Interviewer: The target is a Pseudomonas demethoxyubiquinone hydroxylase family protein, possibly a single domain: MTTQKEVERILRVDHAGERGAISIYTTQIAISRRLWPSCVPALEEMLAHEKSHYRTFESELRKRHARTCYALPLWNLGGATLGLITALLGPKAIWSCTAAVESTVYKHLQEQLHFLEQHDQAAWLAVKAIEADEKSHLEHALDNGGEPVRANWLIWAVVSSCTSMAIWLSRKL

The starting minibinder is: DEEEKKEIKKNKKFIRALISVLESLINRLDSSSDKIAKKAKKFLKRFASALKKVLRILDKEEDELDDA

A model of the two together, with the target as the first chain:
Amino acid sequence: MTTQKEVERILRVDHAGERGAISIYTTQIAISRRLWPSCVPALEEMLAHEKSHYRTFESELRKRHARTCYALPLWNLGGATLGLITALLGPKAIWSCTAAVESTVYKHLQEQLHFLEQHDQAAWLAVKAIEADEKSHLEHALDNGGEPVRANWLIWAVVSSCTSMAIWLSRKL
Amino acid sequence: DEEEKKEIKKNKKFIRALISVLESLINRLDSSSDKIAKKAKKFLKRFASALKKVLRILDKEEDELDDA
């Protein structure tokens, strides 16, 4: 695998992850407007951040004439499914989902940043630019009942595993 | 290599578990005629179908590793 191909893969994985996050938040917002209106402002802010991140990674892929992940439709479906289930379970499940996803993604971003700093500054800047938003989303979720305690640990375990599988699969497709 | 085959087997097992859960949820929704339940069932069926496609891709990849 060449350095250039690994950089493209990193951007493709991050782009795919943002597609999944957009789908989760969009579905959670649709349900929360009816069931949990107090969650909606934070979810809308997070959705706006993820849409901006998605455009950034799409632009970087386009500049390099690199393809997007073949599994984007899968992540749309998976994200909508996860968003539906967690929103129906309630605000603690919503924030546990956010916390588990953001925690897992943050770990992968740190690995990516280490590699990119040495090999591709433009890609490094793109990934670095989203790091503060991802940390902010995690902190908000933990502050609002998303901690991995009691029933939440099950949501954390399942969502973290789903996210890790999605990242692994997105690297392949 | 052996590490890649191990990861494929691990993720196939997880994906099969996900499909099983989705099919159980679909079955529970079969008894409802509610508009929201019908939409949820449609999404769950599409997701399960897509995961089955991924399993076929991983089966093929695993077979290619065994042939190498």
């Amino acid at each position: 695998m060449t350095t250039q191909k690994e950089v493209e893969r990193i951007l493709r994985v991050d782009h795919a992850g943002e597609r999944g996050a957009i789908s989760i938040y969009t579905t959670q917002i649709a349900i929360s407007r009816r069931l949990w209106p107090s969650c909606v402002p934070a979810l809308e802010e997070m959705l706006a951040h993820e849409k901006s991140h998605y455009r950034t990674f799409e632009s970087e892929l386009r500049k390099r004439h690199a393809r997007t992940c073949y599994a984007l439709p899968l992540w749309n479906l998976g994200g909508a499914t996860l968003g539906l289930i967690t929103a129906l379970l309630g605000p603690k499940a919503i924030w546990s989902c956010t916390a588990a996803v953001e925690s897992t993604v943050y770990k992968h971003l740190q690995e990516q940043l280490h590699f990119l700093e040495q090999h591709d500054q433009a890609a490094w800047l793109a990934v670095k630019a989203i790091e503060a938003d991802e940390k902010s989303h995690l902190e908000h979720a933990l502050d609002n009942g998303g901690e991995p305690v009691r029933a939440n640990w099950l949501i954390w375990a399942v969502v973290s595993s789903c996210t890790s599988m999605a990242i692994w699969l997105s690297r392949k497709l | 290599d052996e590490e890649e085959k191990k990861e494929i087997k691990k993720n196939k097992k997880f994906i099969r578990a996900l499909i099983s859960v989705l099919e159980s949820l679909i079955n529970r929704l079969d008894s409802s005629s509610d508009k929201i339940a019908k939409k949820a069932k449609k999404f769950l069926k599409r997701f399960a179908s897509a995961l089955k496609k991924v399993l076929r891709i991983l089966d093929k990849e695993e077979d290619e590793l065994d042939d190498a």

Where do they meet?

Designer: Two binder helices lie against a largely hydrophobic, helical surface formed by target residues from L74 to I85 and V158 to K172. Every structure and outcome here is a computed prediction, untested by experiment. Each design modifies the best so far, the incumbent, and is compared with it.

Interviewer: Take E7→H/F14→N/I15→L/L22→H in binder helix 1. E7 rests on target W168, F14 on S161, C162 and M165, and I15 on M165, while L22 grazes T81.

Designer: Predicted binding is far weaker, with no reliable placement. Losing the F14 ring may expose a hydrophobic patch, though no substitution is isolated.

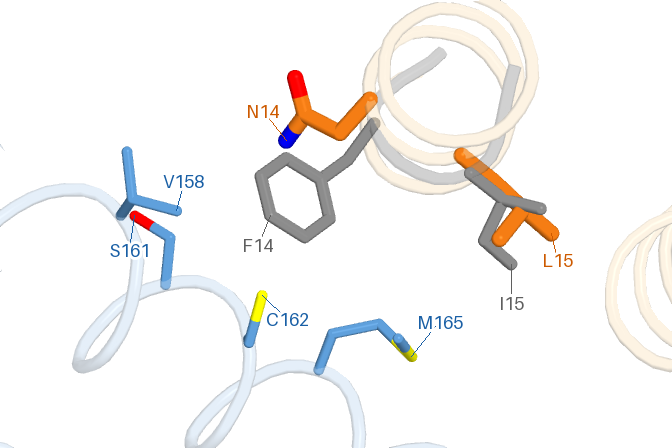
Binder F14→N/I15→L is overlaid on the incumbent's pose near target S161, C162 and M165, with old side chains gray, new ones orange and target residues blue. The close-ups each come from a single predicted structure, whose polar contacts are dashed; the text counts only contacts that most of the models share.

Interviewer: And E7→Y/F47→T? Binder F47, in helix 2, covers target L74, L77, G78 and T81.

Designer: It scores far below the incumbent. Y7 keeps W168, but T47 reaches only T81, which it hydrogen-bonds. Binder F14 also loses M165, and L51 loses L74. Threonine is probably too small to replace the ring.

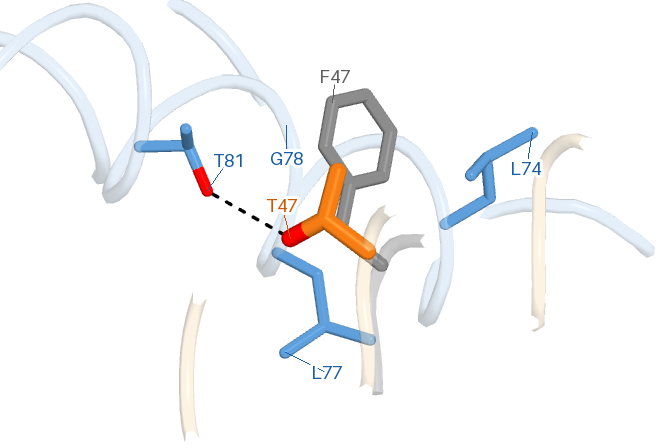
Binder F47→T is shown with target L74, L77, G78 and T81.

Interviewer: What about E4→R/E7→Q/I15→F/L25→V? Binder E4 forms a salt bridge with target K172, and L25 has no lasting contact.

Designer: That is predicted to impair binding severely, leaving the pose uncertain. Arginine may repel K172, and phenylalanine may crowd M165.

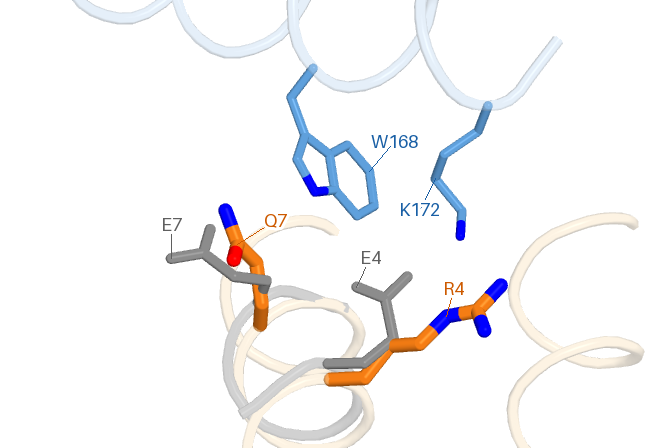
Binder E4→R/E7→Q appears beside target W168 and K172.

Interviewer: Next is E7→W/L18→R/L44→S/E61→D. Binder L18 brushes target C162 and M165, L44 brushes T81, and E61 also pairs with K172.

Designer: Predicted binding falls sharply, and no dependable pose emerges. A charge at 18 could suit its nonpolar neighbours poorly, and the shorter aspartate may miss K172.

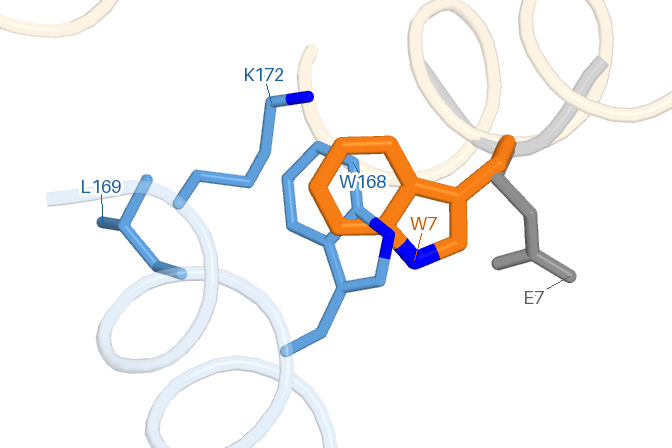
Binder E7→W is overlaid on the incumbent's pose near target W168, L169 and K172.

Interviewer: How does E7→Q/F14→Q/L51→I/V54→A fare? Binder L51 leans on target L74, and V54 on L169.

Designer: It scores far lower, without a settled placement. Changing F14 and V54 plausibly strips nonpolar surface from both helices at once.

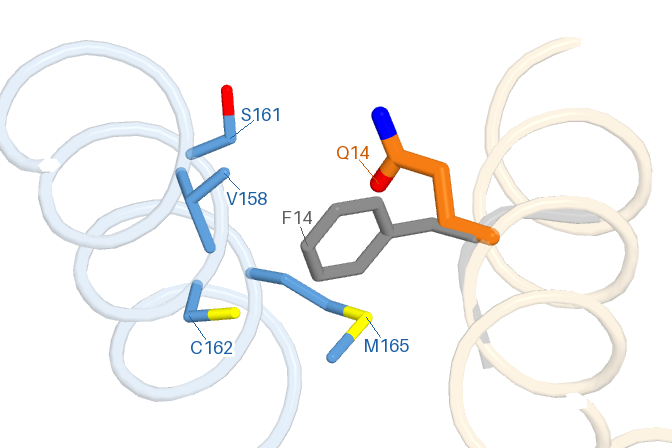
Binder F14→Q is shown with target V158, S161, C162 and M165.

Interviewer: And D34→P/L44→I/R46→K/I57→V? Binder R46 lies against target L77. Neither I57 nor D34, in the loop, has a steady contact.

Designer: Predicted binding is about unchanged, so the incumbent stays. K46 still meets L77, I44 skims T81, and binder L25 gains I85. Lysine's hydrocarbon stem can probably stand in for arginine's.

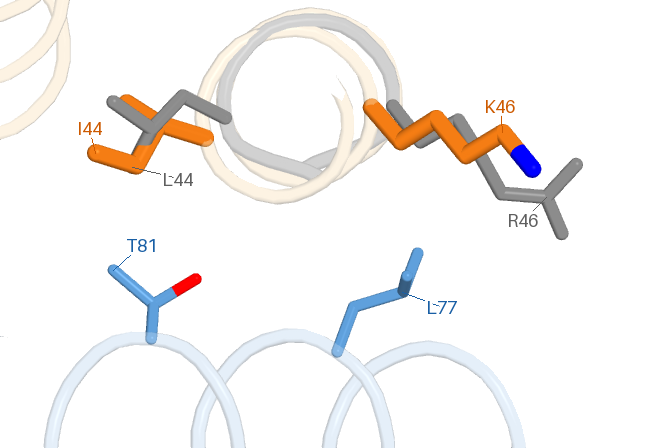
Binder R46→K/L44→I appears beside target L77 and T81.

Interviewer: Consider L51→A/E61→K, at the binder's contacts with target L74 and K172.

Designer: It is predicted to diminish binding greatly, and the pose is unresolved. Alanine may leave a gap by L74, while lysine puts like charges together.

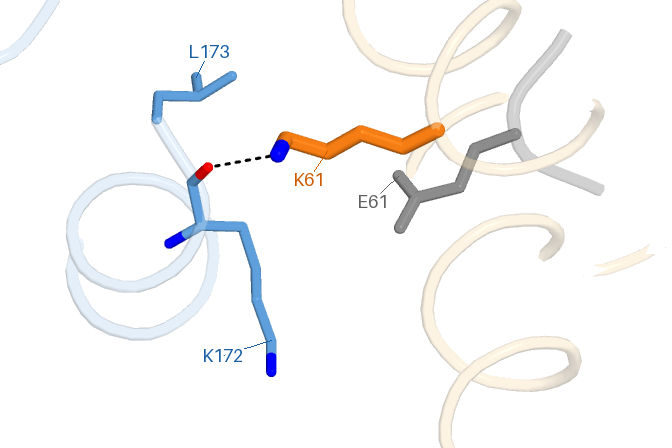
Binder E61→K is shown with target K172 and L173.

Interviewer: What of L22→I/L51→Y, where the binder's leucines graze target T81 and rest on L74?

Designer: Predicted binding is much weaker, with no trustworthy pose. Smaller, branched and larger replacements at 51 have all accompanied losses, suggesting a close fit for leucine, although none comes alone.

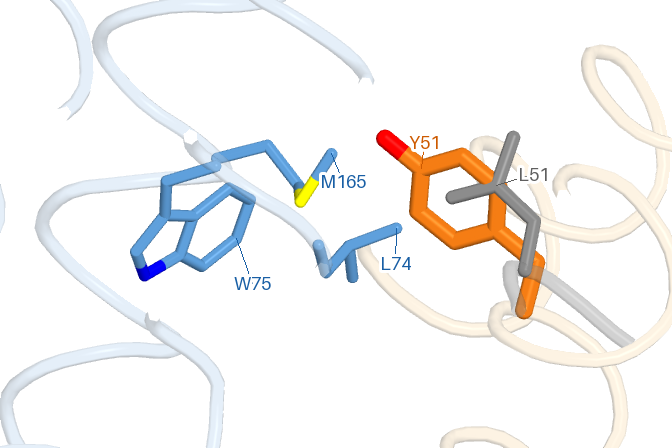
Binder L51→Y appears among target L74, W75 and M165.

Interviewer: Then E7→L/N11→Y? Binder N11 sits against target M165 and W168, beside E7.

Designer: The pair scores far below the incumbent. Yet L7 keeps W168, and Y11 keeps both partners, so the contacts don't explain the loss.

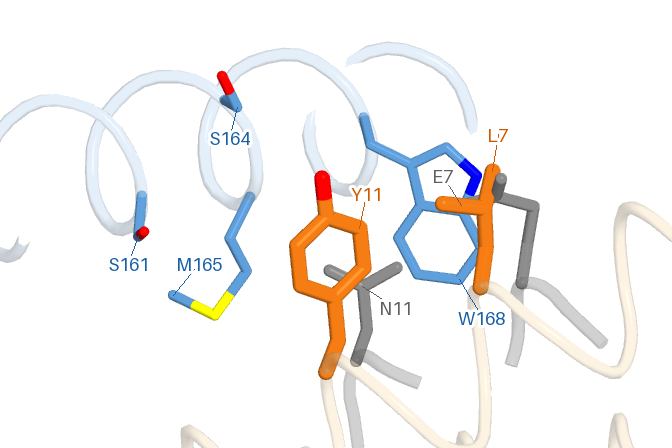
Binder N11→Y/E7→L is shown with target S161, S164, M165 and W168.

Interviewer: And S20→K/R46→K? Binder S20 has no regular partner, while R46 touches target L77.

Designer: Predicted binding holds level, and neither is kept. K20 stays clear of the target and K46 retains L77, apparently preserving the interface.

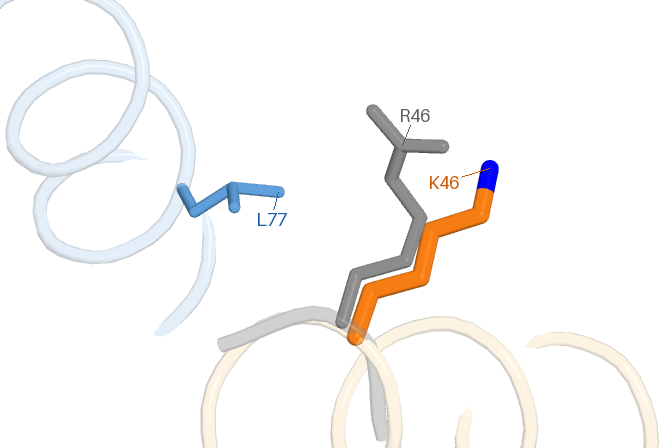
Binder R46→K appears beside target L77.

Interviewer: How about N11→M/F47→T, at the binder's contacts with target M165 and W168 and the patch from L74 to T81?

Designer: It is predicted to impair binding heavily, with no convincing placement. Both designs containing T47 fare badly, which points toward the missing ring without isolating it.

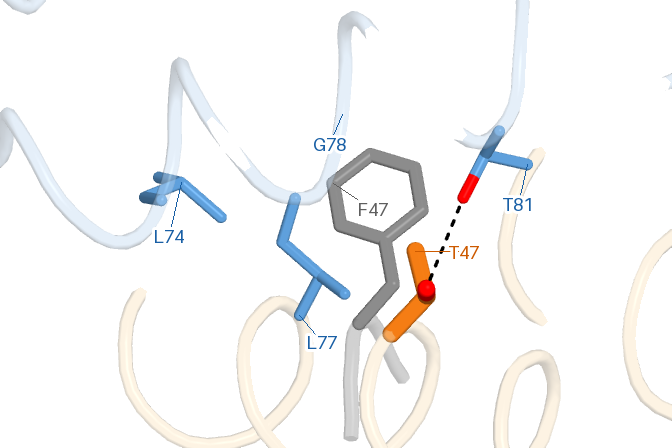
Binder F47→T is shown against target L74, L77, G78 and T81.

Interviewer: Take N11→Q/K35→D/I36→L/E61→M. Binder N11 touches target M165 and W168, E61 pairs with K172, and K35 and I36 lack steady contacts.

Designer: This is predicted to improve binding and becomes the incumbent. Q11 keeps both partners, M61 lies against K172, and D35 and L36 remain uninvolved. Glutamine may fit better while staying polar, and methionine may cover lysine's stem. Credit can't be divided, but that salt bridge appears dispensable.

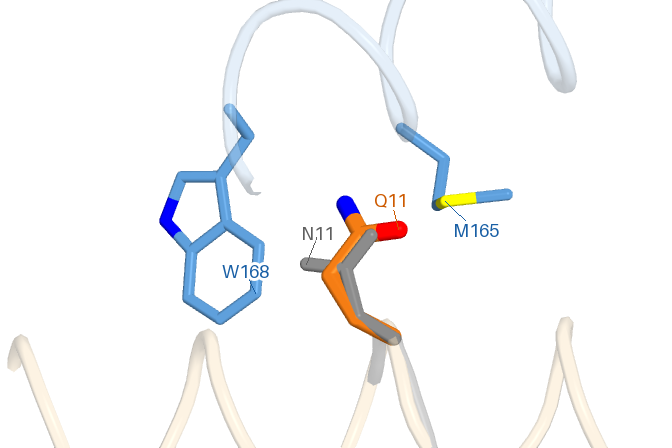
Binder N11→Q appears beside target M165 and W168.

Interviewer: On that background, E4→W/E7→V/F43→L/A50→M? Binder F43 now contacts target L77, A80 and T81, and A50 skims L74 and L77.

Designer: Predicted binding is far weaker, and the placement is uncertain. Losing E4's remaining salt bridge to K172 could matter, as could crowding at 50.

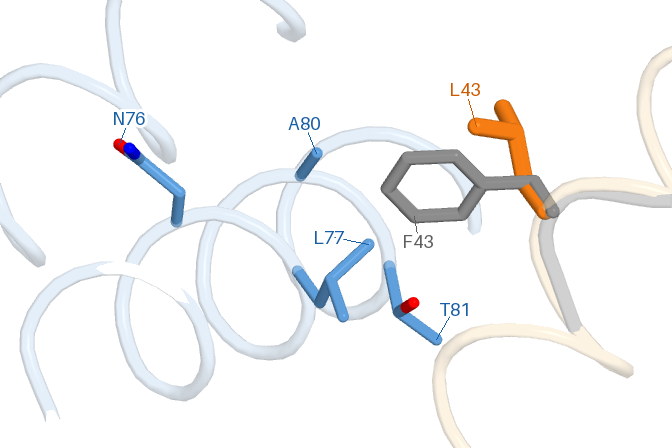
Binder F43→L is overlaid on the incumbent's pose near target N76, L77, A80 and T81.

Interviewer: And L44→I/R46→K, where the binder brushes target T81 and rests on L77?

Designer: It scores about even and isn't kept. Both contacts persist, though binder F43 loses L77 and T81, so that ring's packing may contribute little.

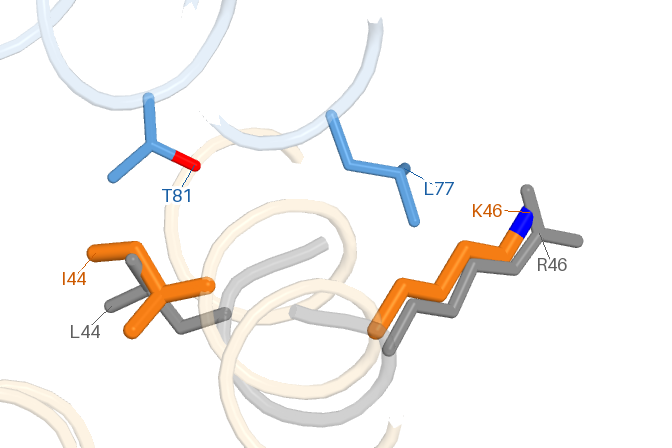
Binder R46→K/L44→I is shown with target L77 and T81.

Interviewer: What about D34→N/F43→Q? Binder D34 is in the loop, without a partner, and F43 lies on target L77, A80 and T81.

Designer: Predicted binding is stronger, making this the incumbent. Q43 hydrogen-bonds to T81 and the backbone of L77, and binder V54 gains L74. The amide plausibly satisfies polar groups that a ring cannot. N34 makes no steady contact but could still contribute.

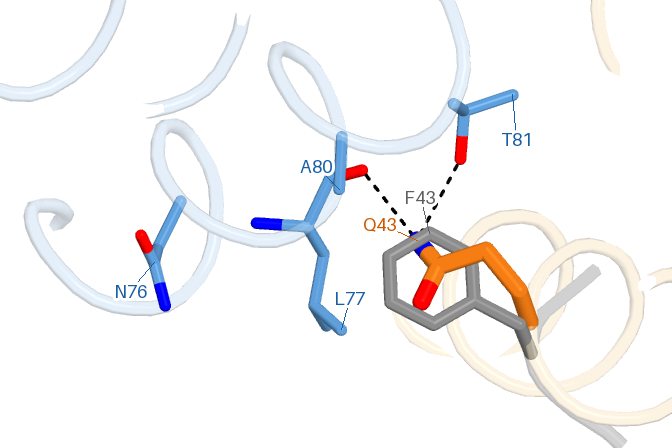
Binder F43→Q appears among target N76, L77, A80 and T81.

Interviewer: Next, E4→F/Q11→A/R46→K/A50→L. These binder positions meet target K172, the M165 and W168 pair, L77, and the fringe of L74 and L77, respectively.

Designer: That is predicted to diminish binding drastically, with no reliable pose. K46 is tolerated elsewhere, so the lost charge at 4, truncation at 11 or bulk at 50 is likelier responsible.

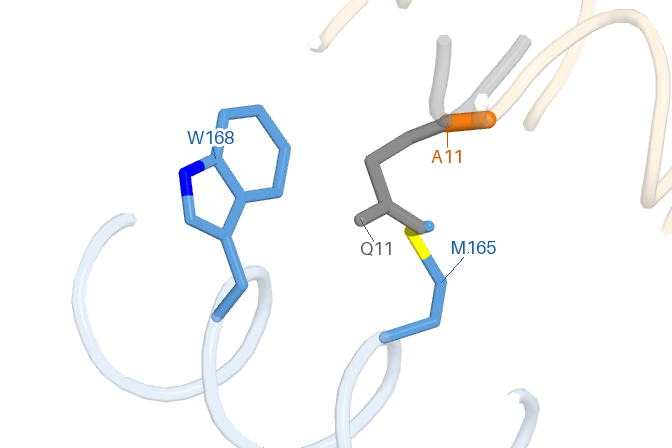
Binder Q11→A is shown with target M165 and W168.

Interviewer: And L18→M/L58→N? Binder L18 now rests on target C162, and L58 on W168.

Designer: It scores far lower. M18 keeps C162, but N58 only grazes W168 and L169. Binder I15 loses M165, while Q43 gains packing against T81 and L84. Asparagine probably covers the tryptophan ring poorly.

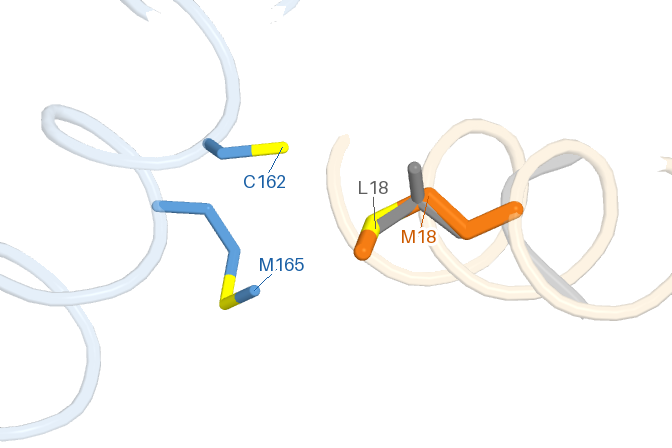
Binder L18→M appears beside target C162 and M165.

Interviewer: What about L44→M/A50→E? Binder L44 skims target T81, and A50 skims L74 and L77.

Designer: Predicted binding is essentially the same, so the incumbent stands. M44 reaches I85 and E50 stays peripheral. Binder Q43 gains A80 but loses its backbone hydrogen bond, and V54 loses L74, so the changes may cancel. Tolerating glutamate also argues against simple crowding at 50.

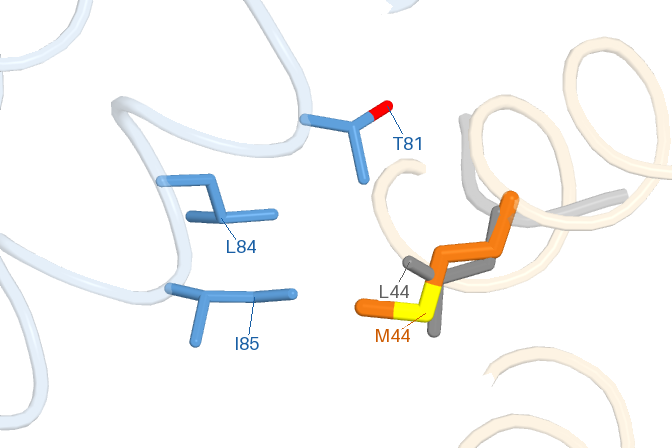
Binder L44→M is shown with target T81, L84 and I85.

Interviewer: Which design is best overall?

Designer: The one carrying N11→Q/D34→N/K35→D/I36→L/F43→Q/E61→M, which scores above the start and has a confidently predicted interface: DEEEKKEIKKQKKFIRALISVLESLINRLDSSSNDLAKKAKKQLKRFASALKKVLRILDKMEDELDDA

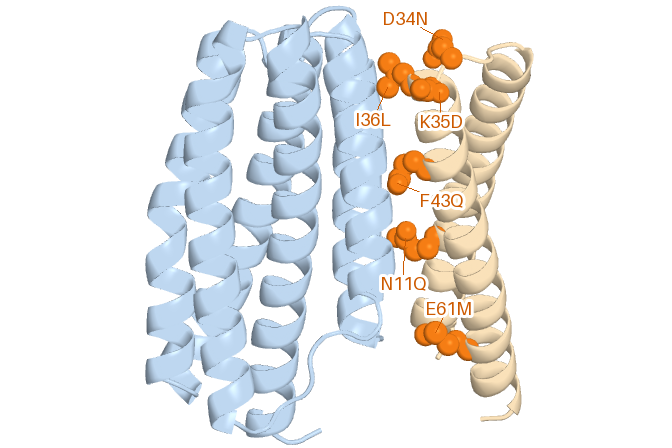
The final complex shows the target in pale blue, the binder in pale orange and side chains differing from the start as orange spheres.

Interviewer: What does this target want from a binder?

Designer: The predictions favor a hydrophobic core: binder F14 over target S161, C162 and M165, and F47 across L74, L77, G78 and T81. Aliphatic residues surround them, with I8 and L58 on W168, I15 on M165, L18 on C162, and V54 on L74 and L169.

Around that core, they favor glutamine at binder 11 against M165 and W168, and at 43 for hydrogen bonds to L77 and T81. Target K172 is best served here by binder E4's charge and M61's flexible chain. Binder 46 accepts arginine or lysine, and 44 takes leucine, isoleucine or methionine.

They disfavor small or polar replacements at binder 14, 47 and 58, positive charges facing K172, and replacing E4, E7 or L51. Because the substitutions come in groups, each preference remains an inference.